# Nanobody substitutions against Hfq

The target was the bacterial RNA-binding protein Hfq.

Target sequence: MMKNQINAQDQFLNKVRRDRSPVVVELTAGRKLEGVIHSFDNFCLILRSKGDELIYKHAISSITTGEKIELFEEK

Starting nanobody, numbered sequentially along the chain: EVQLVESGGGLVQPGGSLRLSCAASGRTSSIYYMGWFRQAPGKGRELVASILWANDDTYYPDSVEGRFTISRDNAKRMVYLQMNSLRAEDTAVYYCAAHVRRSNGYFTKYWGQGTQVTVSS

All structures and changes in binding were computed, not measured.

## Trial 1: A to I at position 54, Y to M at position 59

This double CDR2 variant was predicted to bind better and became the parent. A54 had only grazed target K50, whereas the larger I54 packed against it, and M59 kept the tyrosine's contact with target R20. Binder S50 and D57 gained a hydrogen bond and a salt bridge, respectively, to R20, and binder L52 met target V36. Neither substitution could be credited alone.

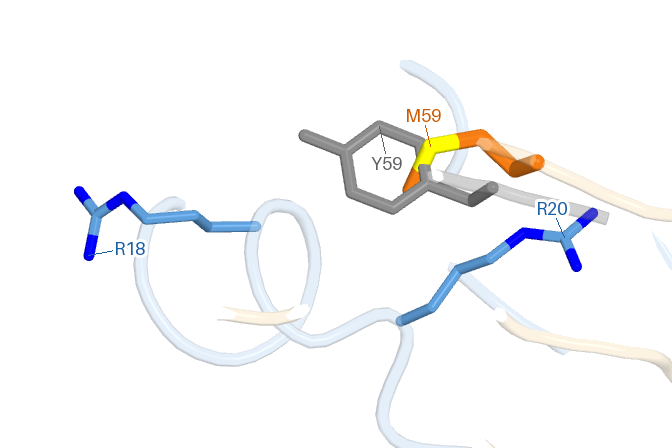
Y to M at position 59 beside target R18 and R20, with the old side chain gray, the new one orange and target residues blue. The close-ups each come from a single predicted structure, whose polar contacts are dashed; the text goes by what most predictions agree on, which may be fewer bonds.

## Trial 2: R to A at position 101

Relative to the parent, this CDR3 substitution made a far poorer predicted binder. R101 had formed a salt bridge with target E34, which alanine cannot supply, and the variant had no reliable modelled pose. The charge pair was probably an anchor.

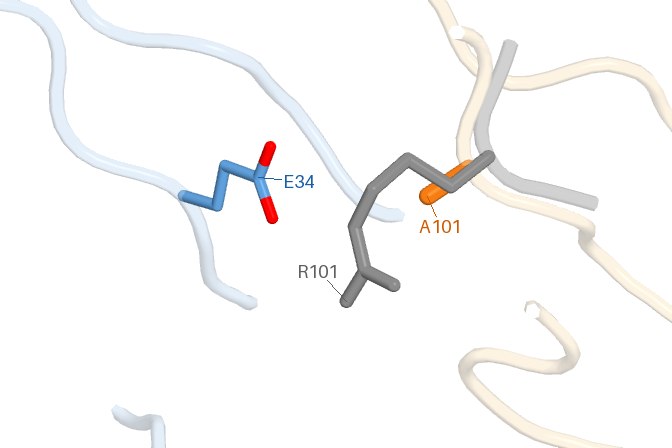
R to A at position 101, with target E34.

## Trial 3: H to F at position 99

The predicted consequence was weakened binding. Phenylalanine packed against target S21 and P22, as this CDR3 histidine had. Binder K109, however, traded its salt bridge with target E67 for a backbone hydrogen bond, and binder Y33 gained a hydrogen bond to the backbone of target R20. The larger ring may have shifted the loop.

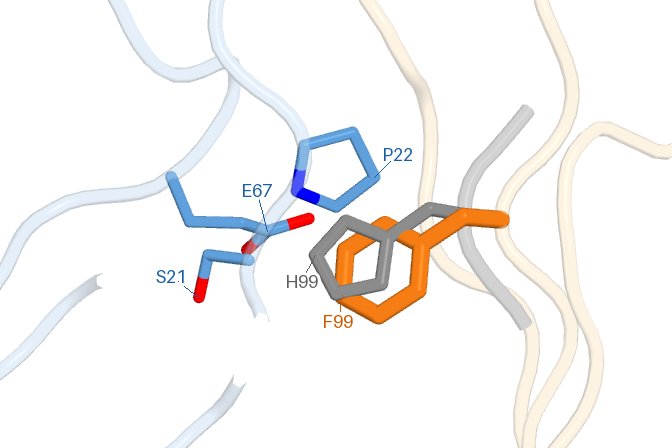
H to F at position 99, with target S21, P22 and E67.

## Trial 4: N to Q at position 55, D to M at position 57

Once these CDR2 substitutions were introduced, the predicted interaction weakened sharply, and no dependable pose emerged. N55 had hydrogen-bonded to the backbone of target S49, while D57 held target R20 through a salt bridge and a backbone hydrogen bond. Glutamine's extra length or methionine's lack of charge could have been responsible.

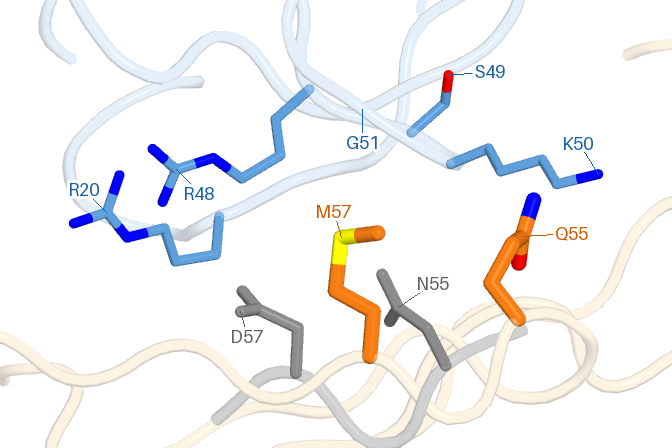
Both substitutions, at positions 55 and 57, with target R20, R48, S49, K50 and G51.

## Trial 5: D to Y at position 57, R to Y at position 101

Predicted affinity fell steeply for this pair, whose placement on Hfq was uncertain. Neutral rings replaced the binder's salt-bridge partners for both target R20 and E34. Losing R101 had already been costly alone, so this trial said little about position 57.

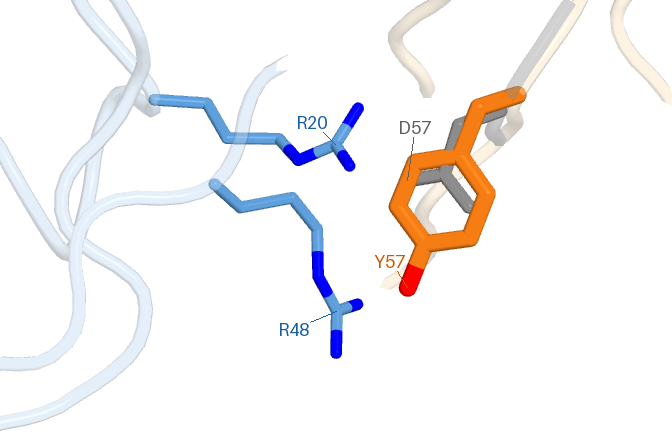
D to Y at position 57, laid onto the parent's pose, with target R20 and R48.

## Trial 6: M to V at position 34

The effect on predicted binding was positive, and V34 was carried forward. Neither side chain at this CDR1 position touched the target consistently, so contacts did not explain the gain. This position usually faces the nanobody core, where valine may have supported the loop better.

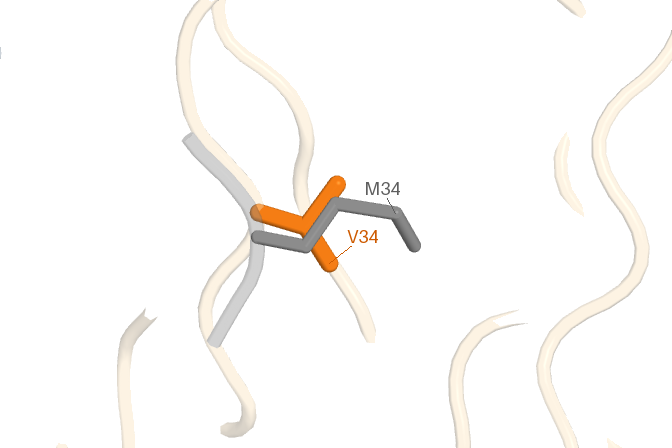
M to V at position 34, with no target residue close enough to draw.

## Trial 7: S to Y at position 50, L to I at position 52

This variant was predicted to bind far worse and could not be placed with confidence. In the parent's CDR2, S50 hydrogen-bonded to target R20, and L52 packed against target R20 and V36. Tyrosine's bulk may have crowded the arginine, although isoleucine's different branching could also have mattered.

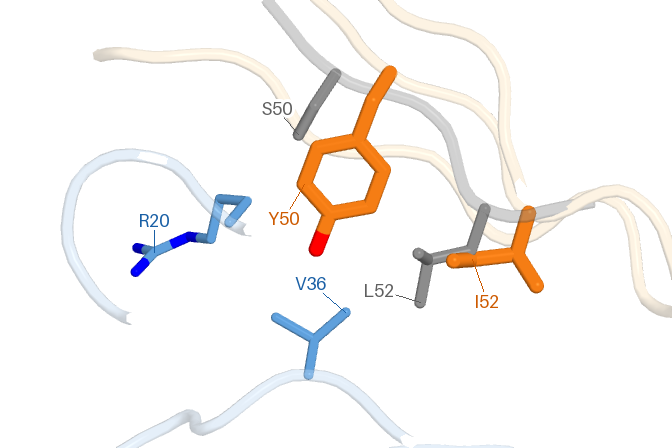
Both substitutions, at positions 50 and 52, with target R20 and V36.

## Trial 8: F to V at position 107

Valine here made the nanobody a much poorer predicted binder than the parent. The CDR3 phenylalanine had covered target P22, V23, V24 and E34, and the variant lacked a convincing pose. Though hydrophobic, valine was probably too small to span this largely nonpolar patch.

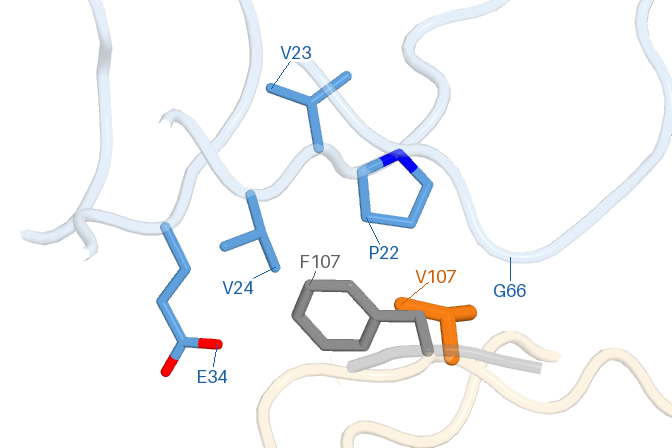
F to V at position 107, with target P22, V23, V24, E34 and G66.

## Trial 9: Y to W at position 32

The modelled result was greatly weakened binding. In CDR1, Y32 had packed against target P22 and E34, whereas tryptophan lay on P22, G35 and V36. Binder D57 gained a salt bridge to target R48, and binder R101 packed against E34. However, binder F37, H99 and Y106 lost contact with target D19, S21 and V24, respectively, suggesting that the larger ring displaced the wider interface.

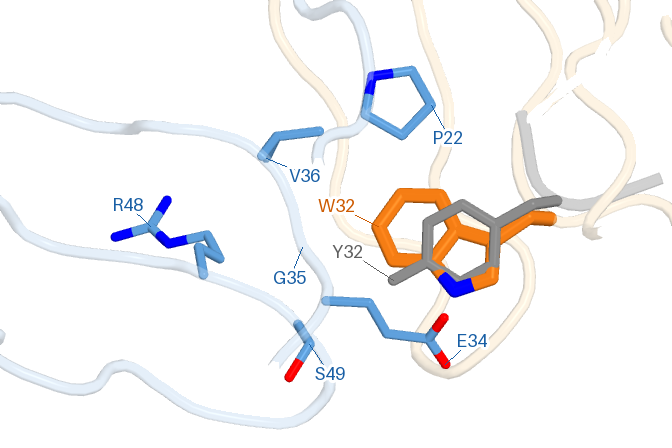
Y to W at position 32, with target P22, E34, G35, V36, R48 and S49.

## Trial 10: Y to L at position 33

With this CDR1 substitution, the predicted interaction strengthened, and the variant became the parent. Y33 had hydrogen-bonded to the backbone of target D19 and packed against R20 and P22, while leucine kept only the R20 contact. Binder L52 moved from target R20 and V36 to S49, and binder D57 added a salt bridge with target R48. The smaller side chain may have let CDR2 settle more favorably, outweighing the lost contacts.

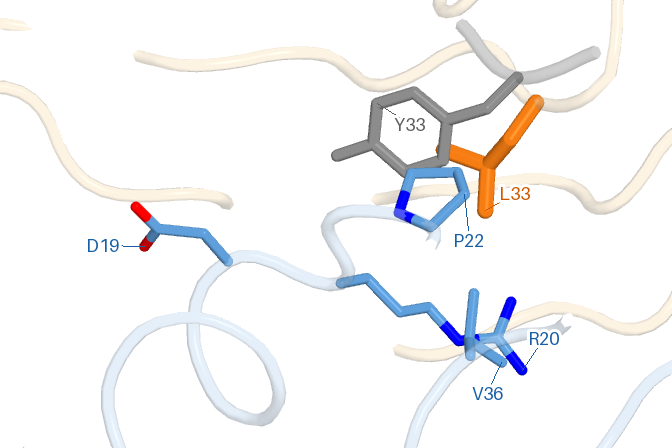
Y to L at position 33, with target D19, R20, P22 and V36.

## Trial 11: D to K at position 57

Computed affinity dropped sharply with this charge reversal. D57 had paired with target R20 and R48, whereas lysine packed against R48, bringing like charges together. Binder L33 and S50 also lost their contacts with R20, although binder L47 gained one. Lost salt bridges and added repulsion were the likely causes.

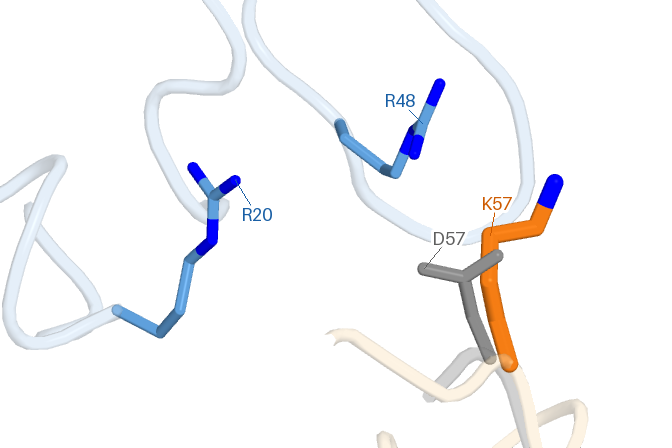
D to K at position 57, with target R20 and R48.

## Trial 12: Y to F at position 32

The predicted effect on binding was about neutral, and the parent was kept. Both rings packed against target P22, E34 and G35. Given the tryptophan result, ring size appeared to matter more than the hydroxyl.

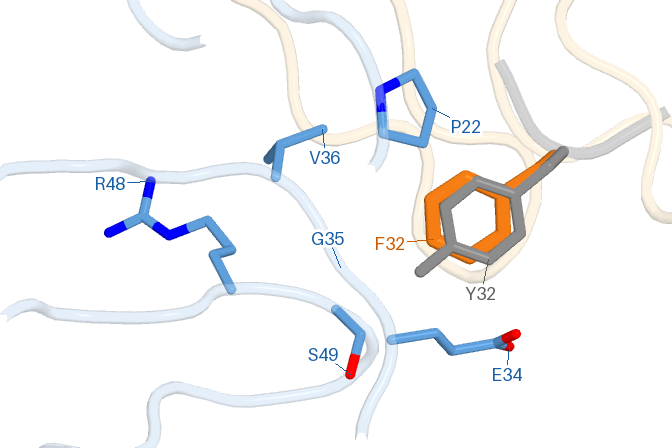
Y to F at position 32, with target P22, E34, G35, V36, R48 and S49.

## Trial 13: S to R at position 50, D to I at position 57

This variant was expected to bind far worse, and its pose was unresolved. Binder S50 and D57 had both held target R20. The pair introduced a bulky positive residue near that arginine and removed the acid that bridged it and target R48. Either could have disrupted the site.

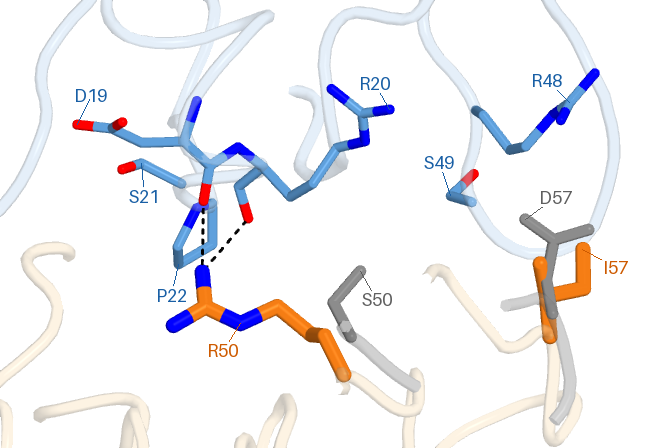
Both substitutions, at positions 50 and 57, with target D19, R20, S21, P22, R48 and S49.

## Trial 14: S to E at position 50, F to E at position 107

Compared with the parent, these glutamates made a far weaker predicted binder, with no trustworthy pose. One replaced the small serine that bonded to target R20. The other put a negative charge where the ring had covered target P22, V23, V24 and acidic E34. That mismatch may have hidden any benefit from an acid near R20.

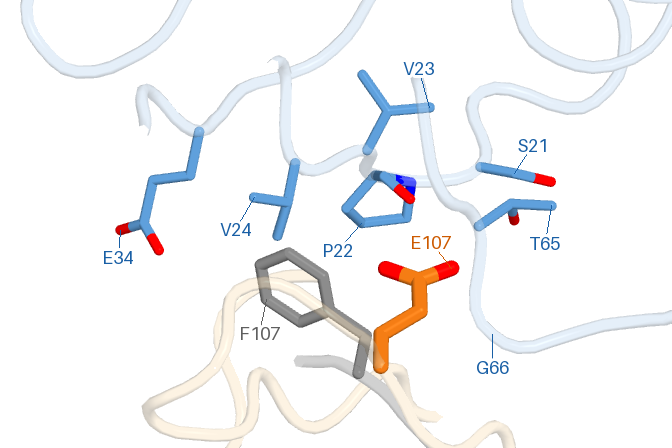
F to E at position 107, laid onto the parent's pose, with target S21, P22, V23, V24, E34, T65 and G66.

## Trial 15: Y to W at position 32, L to Y at position 52

The computed consequence was a large loss of binding, without a well-defined pose. Both substitutions added bulk, where Y32 had rested on target P22, E34 and G35, and L52 on target S49. Tryptophan had already fared badly alone, so the tyrosine's share was unclear.

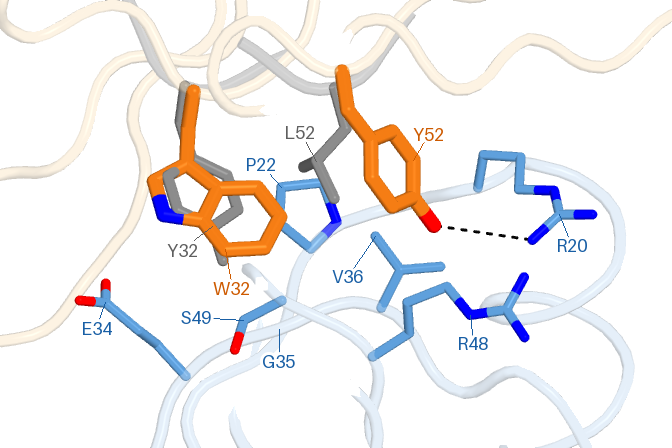
Both substitutions, at positions 32 and 52, with target R20, P22, E34, G35, V36, R48 and S49.

## Trial 16: Y to S at position 32, F to N at position 107

Once both substitutions were made, the modelled interaction became much weaker. Of the target residues the two rings had covered, only P22 stayed in contact, with N107 and marginally with S32. Binder H99 lost its packing on target S21, and binder Y106 its hydrogen bond to target K32. New packing on target R20, V36 and R48 apparently could not make up for the missing aromatic surfaces.

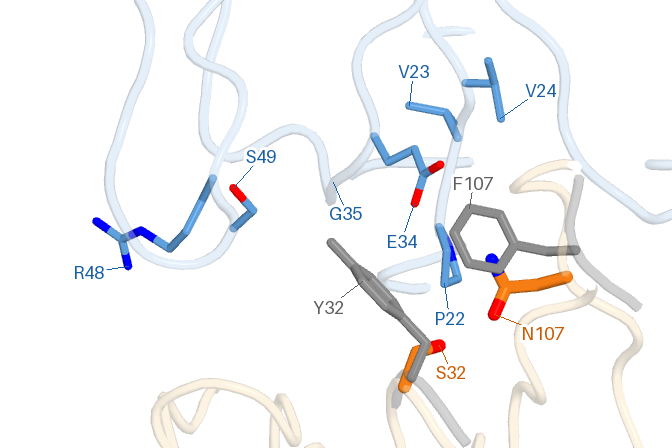
Both substitutions, at positions 32 and 107, with target P22, V23, V24, E34, G35, R48 and S49.

## Trial 17: L to Y at position 52

Predicted affinity was far lower with this substitution alone. Tyrosine packed against target V36 instead of S49. Binder N55 and D57 lost their backbone-mediated hydrogen bonds with target S49 and R20, respectively, and binder Y32 left target G35. The ring probably pushed CDR2 out of position.

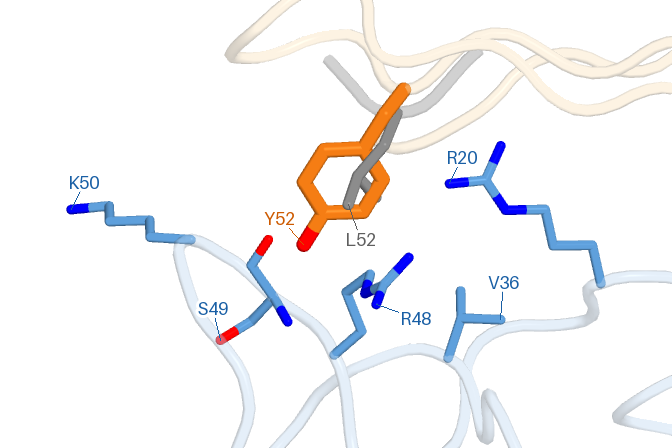
L to Y at position 52, with target R20, V36, R48, S49 and K50.

## Final design

The best design came from trial 10 and carried L33, V34, I54 and M59. It was predicted to bind far better than the starting nanobody, with a confidently modelled interface.

Final sequence: EVQLVESGGGLVQPGGSLRLSCAASGRTSSIYLVGWFRQAPGKGRELVASILWINDDTMYPDSVEGRFTISRDNAKRMVYLQMNSLRAEDTAVYYCAAHVRRSNGYFTKYWGQGTQVTVSS

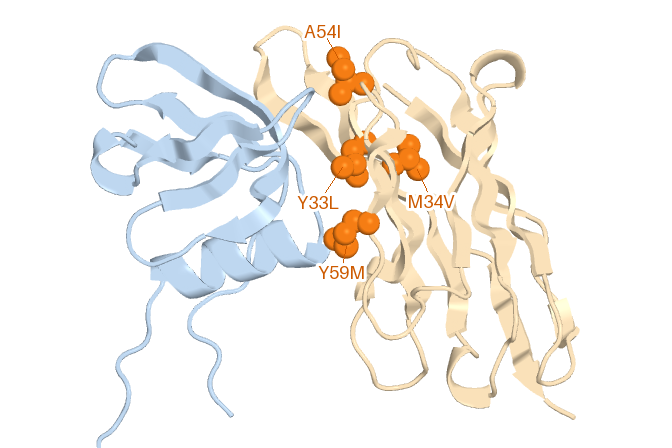
The final complex, with Hfq pale blue, the nanobody pale orange and side chains that differ from the start as orange spheres.

## What Hfq wants from a binder

The predictions favored complementary charges: binder D57 against target R20 and R48, R101 against target E34 and, less directly tested, K109 against target E67. They also favored single aromatic rings around target P22, with phenylalanine at binder position 107 and tyrosine or phenylalanine at 32. Histidine was preferred to phenylalanine at 99.

Around target R20 and the S49–K50 loop, the models favored moderately sized binder residues: L33, L52, and I54 with M59, supported by V34 away from the interface. Binder S50 and N55 supplied hydrogen bonds, though neither was tested alone.

The predictions argued against removing the charges at binder positions 57 and 101, shrinking the ring at 107, or adding bulk with tryptophan at 32 or tyrosine at 52.